Designing an antibody Fv against a bacterial KTSC domain-containing protein

The site on this bacterial KTSC domain-containing protein is a mostly helical surface that mixes acidic side chains with tyrosines and aliphatic groups. Covering nonpolar surface is generally favorable, but taking water away from a charge is costly unless a partner replaces it. An antibody Fv has to manage both within one small area.

Target sequence: MYMNRIPVSSSNLASVGYDPGTQSLEVEFLHGGIYRYSGVPSSIYDGLMAADSHGTYFDRYVKKAGYSYQKIR

Starting Fv: VH: EVQLVQSGAEVKKPGASVKVSCKASGYSITFLLIHWVRQAPGQGLEWIGGIMAVLGTTKYRRKFQGRVTMTADTSTSTVYMELSSLRSEDTAVYYCTRLRVLQGNLVLAYWGQGTLVTVSS VL: DVQVTQSPSSLSASVGDRVTITCRSSQSVLSSNGRNYLSWYLHKPGKAPQLLIYGISNRASGVPDRFSGSGSGTDFTLTISSLQPEDFATYYCLQIIKKTKTFGQGTKVEIK

Modelled complex:
Amino acid sequence: MYMNRIPVSSSNLASVGYDPGTQSLEVEFLHGGIYRYSGVPSSIYDGLMAADSHGTYFDRYVKKAGYSYQKIR
Amino acid sequence: EVQLVQSGAEVKKPGASVKVSCKASGYSITFLLIHWVRQAPGQGLEWIGGIMAVLGTTKYRRKFQGRVTMTADTSTSTVYMELSSLRSEDTAVYYCTRLRVLQGNLVLAYWGQGTLVTVSS
Amino acid sequence: DVQVTQSPSSLSASVGDRVTITCRSSQSVLSSNGRNYLSWYLHKPGKAPQLLIYGISNRASGVPDRFSGSGSGTDFTLTISSLQPEDFATYYCLQIIKKTKTFGQGTKVEIK
């Protein structure tokens, strides 16, 4: 099941989607993997989308923040 | 959702500085994106700049570069905007607002009540 | 620098009138994801600005159906299909390009 992901300009990420109702963040990587992170506050998503570097923000405040995740493709 | 509560009105003389606060009620400001917009009498809305507290990064409109400083105090959930070398043209109502992403779109949602700053001799 | 110009600067209208306000950007303003961050705000004296429309045509939560947005490229429109007493206010479009936010100069809608 896919949520609507928005393309981003990044050396690492292809697209990012967010569902505030379930607090789910989906990230598609340029190499093709898609991951869903659970329990992500909307403020983290806002910061990810507004950051100068989507990849750097994602690595620090999503990937390494300890959220549960699942590879979904 | 988040409430933004600003400090009270200020009266300043030309050449002075003013520091306006914006407190996020019920939220930590660490990951919030807080922006400042003003309206001078008889004028439209004017964006001043913004801050991302967690990174300490700021972006200011070029017109204000060198005169404005935005800071954050995460322990009190408060953002500050300081404007120096005040002129009469800086008389305005100053608003803080939260930048949000709604369905992939950047918007200024959730606004403080405004702070009147009056600069007069 | 992107310049944002609204038209008209002011207008007089009666309750029930259809009101159209235009916003023109000096250049096409697409984000890296192909989206246009054009939004519309309502502002009354003594009150904070209020988000009405985002992403050109999406109504913000709680905004009545009489408000609609449209446009593409450099030209955008806010329409109020049947003006109500609470709609007398100043309206602003906002363009966001990278990290710079540029408001139009505003359109004051006054009671006739």
């Amino acid at each position: 099941m896919y949520m609507n992901r928005i393309p981003v300009s990044s050396s690492n990420l292809a697209s990012v989607g967010y569902d505030p109702g379930t607090q789910s963040l989906e990230v598609e990587f340029l190499h093709g993997g898609i991951y869903r992170y659970s329990g992500v506050p909307s403020s983290i998503y806002d910061g990810l989308m507004a950051a100068d570097s989507h990849g750097t923000y994602f690595d620090r405040y999503v990937k390494k923040a300890g959220y549960s995740y699942q590879k979904i493709r | 959702e988040v409430q933004l509560v600003q400090s009270g009105a200020e009266v300043k003389k030309p050449g002075a500085s003013v520091k306006v606060s914006c407190k996020a009620s019920g939220y930590s400001i660490t990951f919030l994106l807080i922006h400042w917009v003003r309206q001078a009498p008889g004028q439209g809305l004017e964006w001043i700049g913004g801050i991302m507290a967690v990174l300490g990064t700021t972006k200011y409109r070029r017109k204000f570069q060198g005169r404005v400083t935005m800071t954050a105090d995460t322990s009190t959930s408060t953002v500050y905007m300081e404007l120096s070398s005040l002129r009469s043209e800086d008389t305005a109502v100053y608003y803080c607002t939260r930048l949000r992403v709604l369905q992939g779109n950047l918007v200024l949602a959730y606004w403080g009540q405004g702070t009147l700053v009056t600069v007069s001799s | 620098d992107v310049q944002v110009t609204q038209s008209p600067s002011s207008l007089s209208a009666s309750v029930g009138d259809r009101v159209t306000i235009t916003c023109r950007s000096s250049q096409s303003v697409l984000s890296s994801n192909g989206r246009n961050y054009l939004s519309w705000y309502l502002h009354k004296p003594g009150k904070a600005p209020q988000l009405l429309i985002y992403g050109i045509s999406n109504r913000a939560s709680g905004v009545p159906d009489r408000f609609s947005g449209s446009g593409s490229g450099t030209d955008f429109t806010l329409t109020i299909s049947s003006l109500q007493p609470e709609d007398f206010a100043t309206y602003y479009c906002l363009q966001i390009i990278k990290k710079t936010k540029t408001f139009g100069q505003g359109t004051k809608v006054e009671i006739k």

Binder residues are labelled VH or VL, and numbering runs sequentially along each chain. All structures and binding effects here are computed estimates that only experiments could confirm. Each trial makes one or more swaps in the incumbent, the best design so far.

1. What follows from R to L at VH position 98, S to H at VL position 32 and N to L at VL position 33? VH R98 forms a salt bridge with target D46, while VL S32 grazes target S9 and VL N33 grazes target I6 and P7. Prediction: Computed binding goes down sharply, and the starting design stays. VL L33 rests on target P7, but VH L98 and VL H32 make no lasting contact. The lost salt bridge is the likeliest cause, though it is not tested alone.

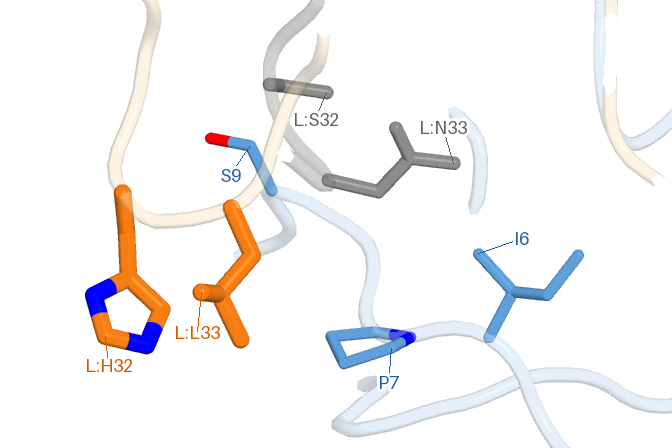
VL N to L at position 33 and S to H at position 32 near target I6, P7 and S9, with old side chains gray, new ones orange and target residues blue. Here and below, any dashes link polar atoms that lie close in one sampled model; the discussion ignores those that don't recur across predictions.

2. How does the design fare with L to N at VH position 33, N to K at VL position 33 and I to T at VL position 97? VH L33 lies against target D46, VL N33 skims target I6 and P7, and VL I97 has no stable contact. Prediction: It ranks lower and is dropped. VH N33 only brushes target A50, VL K33 makes a backbone hydrogen bond with target S9, and VL T97 stays unengaged. The salt bridge to target D52 passes from VL K99 to VH K59. Losing nonpolar cover beside target D46 may outweigh the new contacts.

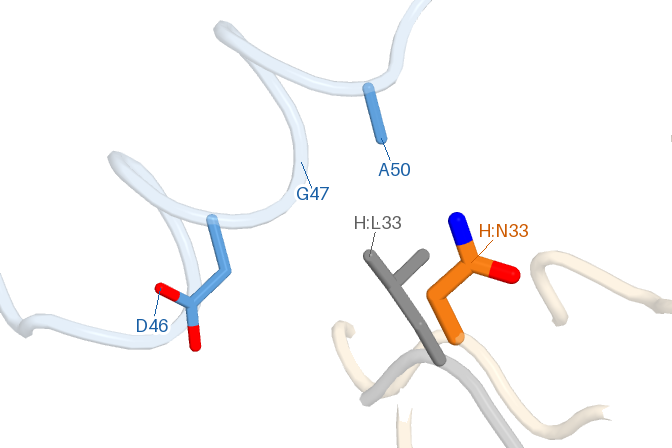
VH L to N at position 33, with target D46, G47 and A50.

3. What if L to N at VH position 33 and N to K at VL position 33 come with S to T at VH position 28? VH S28 has no regular partner, VH L33 meets target D46, and VL N33 grazes target I6 and P7. Prediction: The set is computed to be strongly unfavorable. VH T28 stays free, while VH N33 and VL K33 scarcely reach target A50 and S9, respectively. Lost packing at target D46 is again a plausible cause.

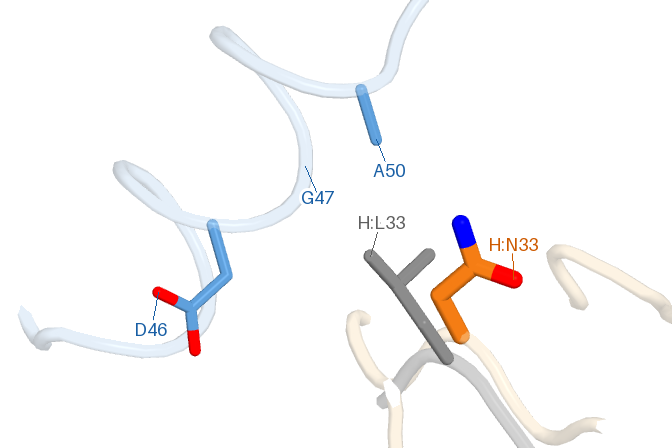
VH L to N at position 33, beside target D46, G47 and A50.

4. What comes of L to D at VH position 55 with I to T at VL position 96? VH L55 leans on target Y61, and VL I96 has no lasting contact. Prediction: The pair is predicted to boost binding, and both swaps enter the incumbent. VH D55 only skims target Y61 and VL T96 remains unengaged, so the contacts do not explain the gain.

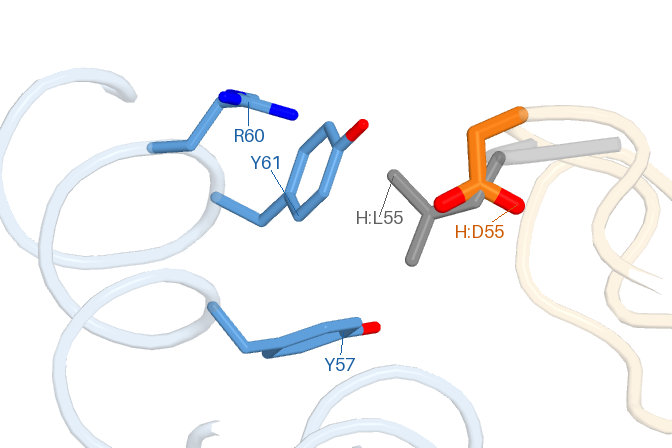
VH L to D at position 55, with target Y57, R60 and Y61.

5. What is the effect of V to L at VH position 101, G to R at VH position 104 and N to D at VL position 33? VH V101 sits against target Y45, D46 and M49, with a backbone hydrogen bond to that aspartate. VH G104 grazes target I6 and Y45, and VL N33 now rests on target I6 and P7. Prediction: The variant ranks far lower and is discarded. No reliable bound arrangement emerges, so new contacts cannot be read. Larger side chains may disturb the close fit of CDR-H3.

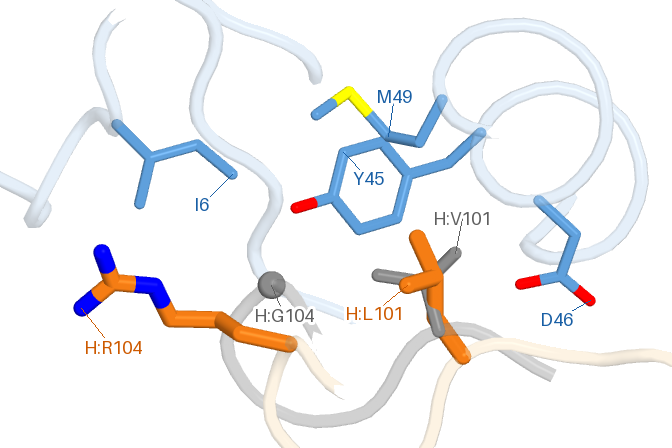
VH V to L at position 101 and G to R at position 104, with target I6, Y45, D46 and M49.

6. What happens when VH takes Y to M at position 27, M to G at position 52 and R to Y at position 100? VH Y27 has no stable contact, VH M52 lies on target Y57, and VH R100 both presses against target D46 and forms a salt bridge with it. Prediction: Computed binding falls steeply, and the incumbent stands. The Fv cannot be placed with confidence. Tyrosine cannot replace arginine's charge and glycine gives up methionine's packing, so either could be responsible.

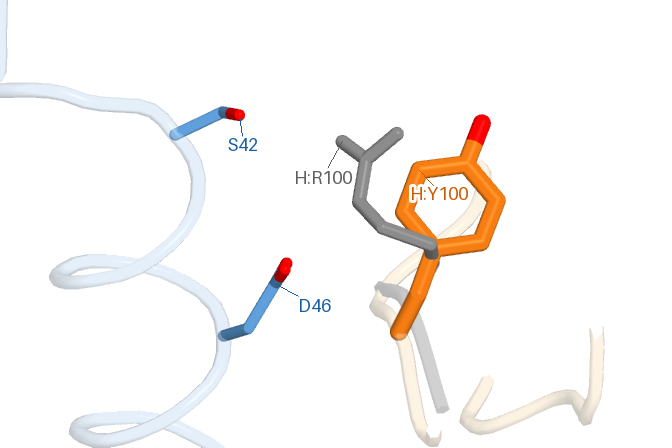
VH R to Y at position 100, with target S42 and D46.

7. What does D to L at VH position 55 do alone? This restores the starting residue where VH D55 lightly touches target Y61. Prediction: The rank is about the same, so the incumbent keeps aspartate. VH L55 regains its packing against target Y61 to no evident benefit. This hints that the gain in trial 4 owes more to VL T96, perhaps indirectly.

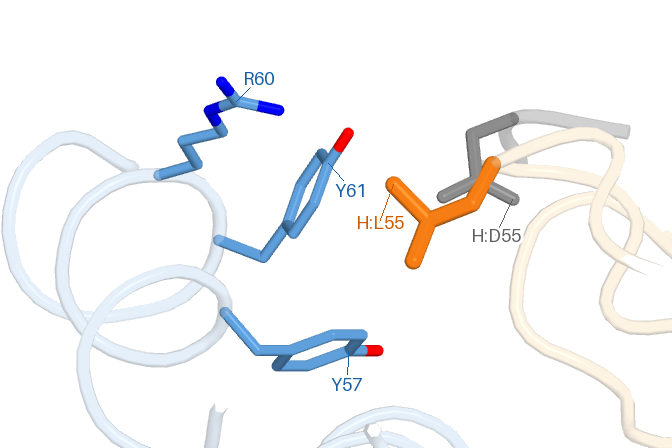
VH D to L at position 55, with target Y57, R60 and Y61.

8. How does L to I at VH position 33 compare? The leucine currently lies against target D46 and G47. Prediction: Computed binding goes up, and VH I33 joins the incumbent. It keeps the contact with target D46, while VH M52 now settles against target G47. Isoleucine is similarly nonpolar but branches nearer the backbone, which may let the neighbouring side chains fit the helix better.

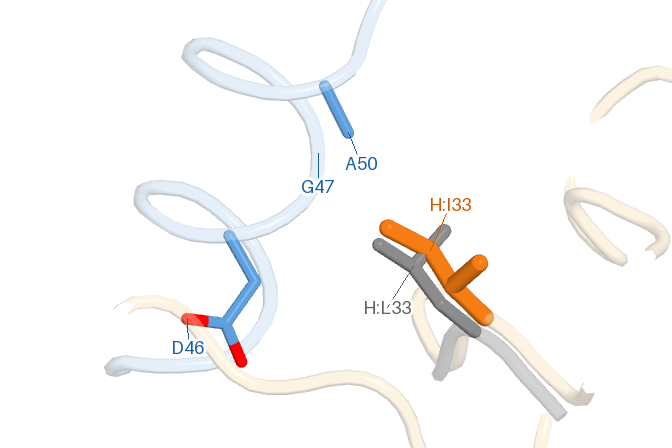
VH L to I at position 33, with target D46, G47 and A50.

9. What results when VH takes F to R at position 31, L to Y at position 99 and R to Y at position 100? VH F31 covers target S43, I44 and Y61, VH L99 brushes target D46 and A50, and VH R100 pairs with target D46. Prediction: These swaps are predicted to diminish binding greatly and are not kept. The bound position is too uncertain to assign contacts. Loss of VH R100 is shared with trial 6, although putting a charge on the patch beneath VH F31 could also be costly.

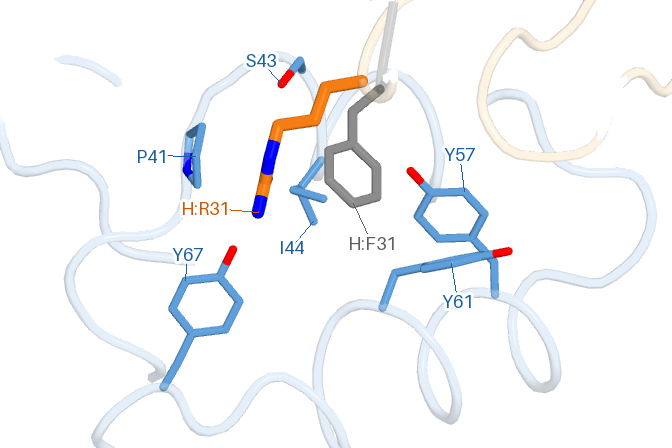
VH F to R at position 31, with the variant laid onto the earlier design's pose, near target S43, I44, Y57 and Y61.

10. Where do I to N at VH position 33 and N to K at VL position 33 leave the design? VH I33 contacts target D46, and VL N33 contacts target I6 and P7. Prediction: It ranks below the incumbent. VL K33 stretches along target P7, V8 and S9, but VH N33 merely grazes target A50, and VH M52 leaves target Y57. The polar VH residue seems the likelier liability, though these swaps are never separated.

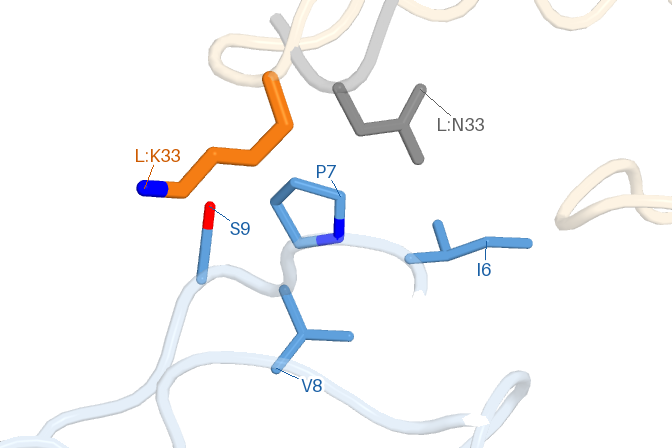
VL N to K at position 33, with target I6, P7, V8 and S9.

11. What about I to T at VH position 33 with V to A at VH position 54? VH I33 rests on target D46, and VH V54 on target Y61. Prediction: The pair is computed to be highly unfavorable and is dropped. VH A54 still reaches target Y61, but VH T33 only skims target A50, and VH M52 loses target G47. Threonine branches like isoleucine, so size and nonpolar character may be what is missing. The smaller alanine may add to the cost.

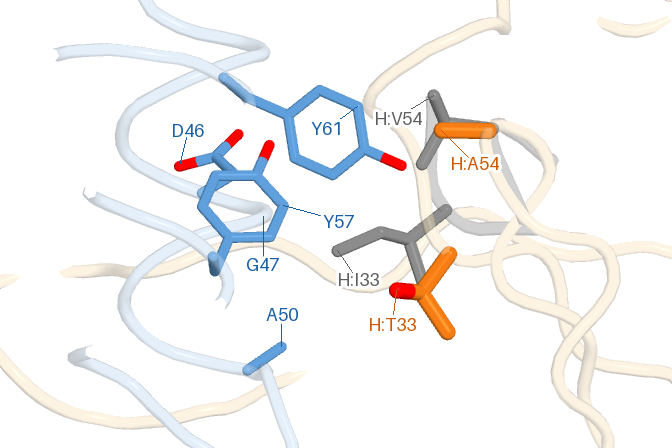
VH I to T at position 33 and V to A at position 54, with target D46, G47, A50, Y57 and Y61.

12. What follows from D to K at VH position 55, R to H at VH position 98 and R to Y at VL position 35? VH D55 grazes target Y61, VH R98 pairs with target D46, and VL R35 lies on target I6. Prediction: Computed binding drops a long way, leaving the incumbent in place. VH K55 and VL Y35 lie against target Y61 and I6, respectively. VH H98 hardly reaches target D46, and VH R100 loses its packing there. As in trial 1, the lost salt bridge is the main suspect, since histidine is shorter and mostly neutral.

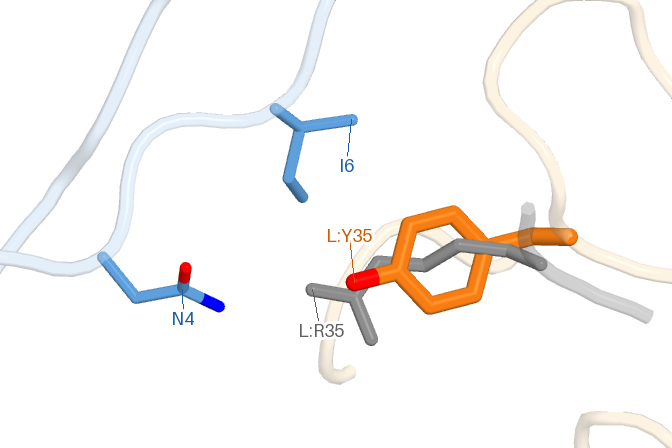
VL R to Y at position 35, with target N4 and I6.

13. What does I to T at VL position 97 do by itself? The isoleucine has no persistent target contact. Prediction: Computed binding is essentially unchanged, and the swap is not kept. VL T97 is also unengaged, although VL N33 gains a hydrogen bond to the backbone of target P7. This suggests that the loss in trial 2 comes from the other swaps.

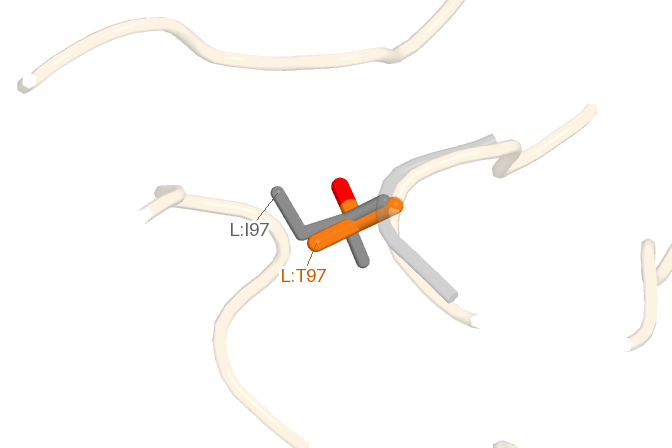
VL I to T at position 97, with no target residue near enough to draw.

14. How does R to Y at VL position 35 fare alone? The arginine rests against target I6. Prediction: The variant ranks about level with the incumbent, which stays. VL Y35 keeps that contact and adds a hydrogen bond to target N4, which may do little more than replace one with water. The loss in trial 12 therefore probably lies with its VH swaps.

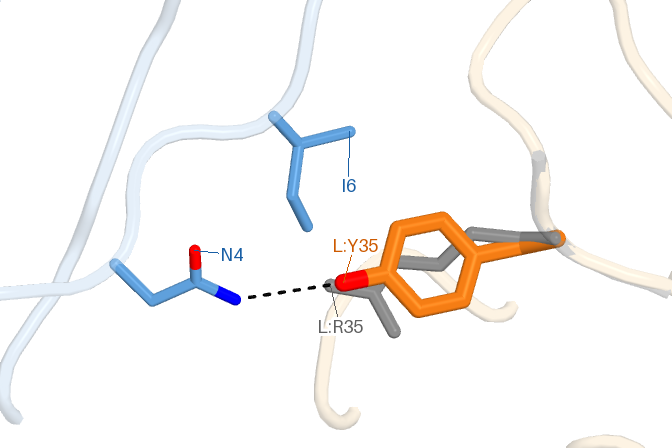
VL R to Y at position 35, beside target N4 and I6.

15. What is the effect of F to Y at VH position 31? The ring covers target S43, I44 and Y61. Prediction: Computed binding holds roughly steady, and phenylalanine is retained. VH Y31 covers the same residues, and VH R98 gains a hydrogen bond to target S42. The shared aromatic ring appears to do the work, with the hydroxyl simply tolerated.

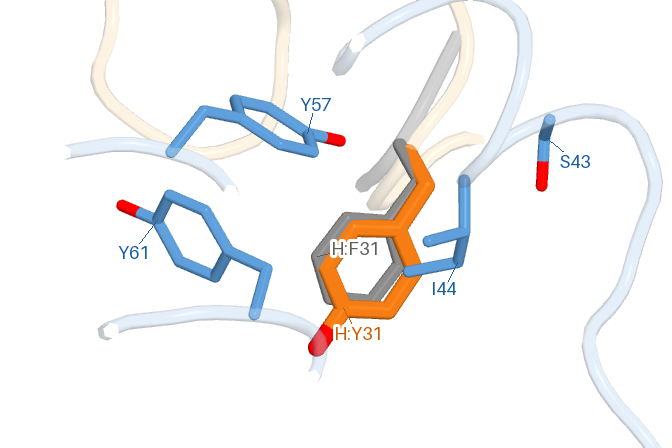
VH F to Y at position 31, with target S43, I44, Y57 and Y61.

16. What happens when VH takes F to N at position 31, L to E at position 32 and G to Y at position 104? VH F31 spans target S43, I44 and Y61, VH L32 brushes target S43, and VH G104 skims target I6 and Y45. Prediction: The design ranks much lower and is set aside. VH N31 keeps target S43 and I44 but loses Y61, and VH E32 still only brushes target S43. VH Y104 lies on target I6 and Y45 and hydrogen bonds to the backbone of target N4, while VL N33 loses its packing on target P7. The missing ring, the added charge or bulk in place of glycine could each contribute.

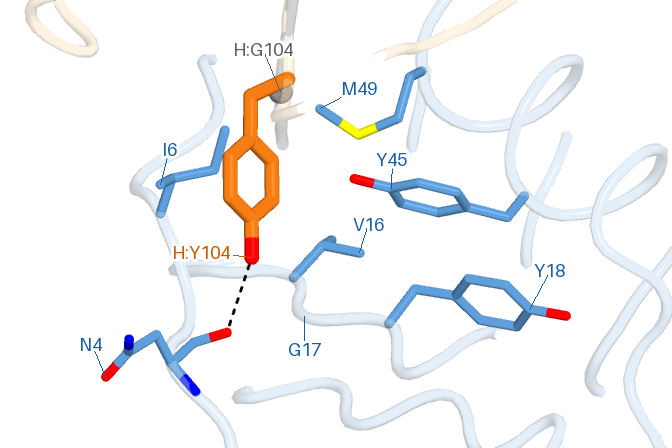
VH G to Y at position 104, with target N4, I6, Y45 and M49.

17. What comes of L to V at VH position 32, L to F at VH position 106 and R to L at VL position 35? VH L32 grazes target S43, VH L106 grazes target A50, and VL R35 lies on target I6. Prediction: The set is predicted to boost binding and enters the incumbent. VH F106 settles onto target M49 and A50, and VH M52 also gains target A50. VH V32 and VL L35 keep their predecessors' contacts. Fuller nonpolar packing by the new ring is a plausible reason, but no swap can be credited alone.

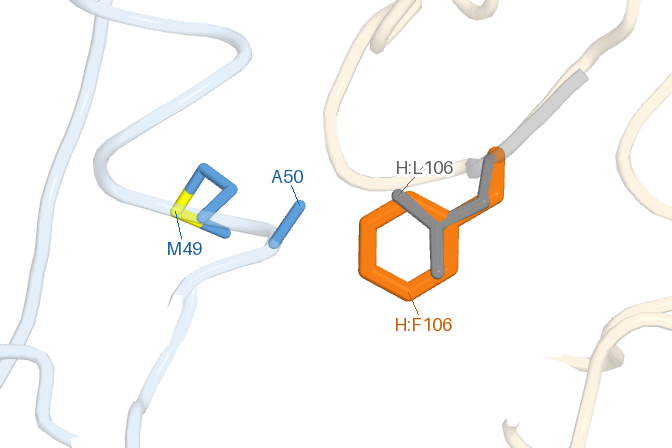
VH L to F at position 106, with target M49 and A50.

The design from trial 17 is the best overall, ranking far above the start with a confidently predicted interface. It carries VH V32, I33, D55 and F106, together with VL L35 and T96.

Final Fv: VH: EVQLVQSGAEVKKPGASVKVSCKASGYSITFVIIHWVRQAPGQGLEWIGGIMAVDGTTKYRRKFQGRVTMTADTSTSTVYMELSSLRSEDTAVYYCTRLRVLQGNFVLAYWGQGTLVTVSS VL: DVQVTQSPSSLSASVGDRVTITCRSSQSVLSSNGLNYLSWYLHKPGKAPQLLIYGISNRASGVPDRFSGSGSGTDFTLTISSLQPEDFATYYCLQTIKKTKTFGQGTKVEIK

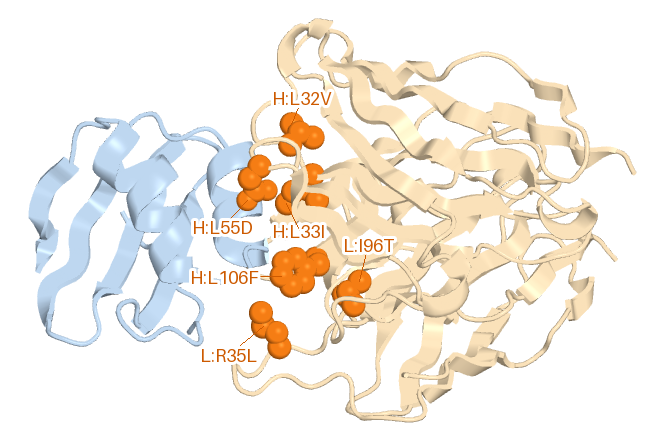
The whole final complex, with the target pale blue, the binder pale orange and side chains that differ from the start as orange spheres.

The predictions favor a binder built around target D46. VH R98 and R100 supply positive charge, VH V101 adds packing and a backbone hydrogen bond, and VH position 33 provides nonpolar cover, with isoleucine preferred to leucine. Around this centre, the favored designs put an aromatic ring, F or Y, at VH position 31 over target S43, I44 and Y61. The best also has VH F106 on target M49 and A50, VH M52 on target A50, A51 and Y57, and VH V54 on target Y61. Its VH G104 makes a backbone hydrogen bond with target Y45, and VL K99 pairs with target D52. VH position 55 and VL positions 35 and 97 appear more tolerant.

The predictions argue against removing either central arginine, placing a small polar residue at VH position 33, giving up the ring at VH position 31, or enlarging VH positions 101 and 104, although each warning rests on combined swaps. Extra hydrogen bonds at the rim bring little computed benefit, so charge pairing and close nonpolar packing along the target's helical face come first.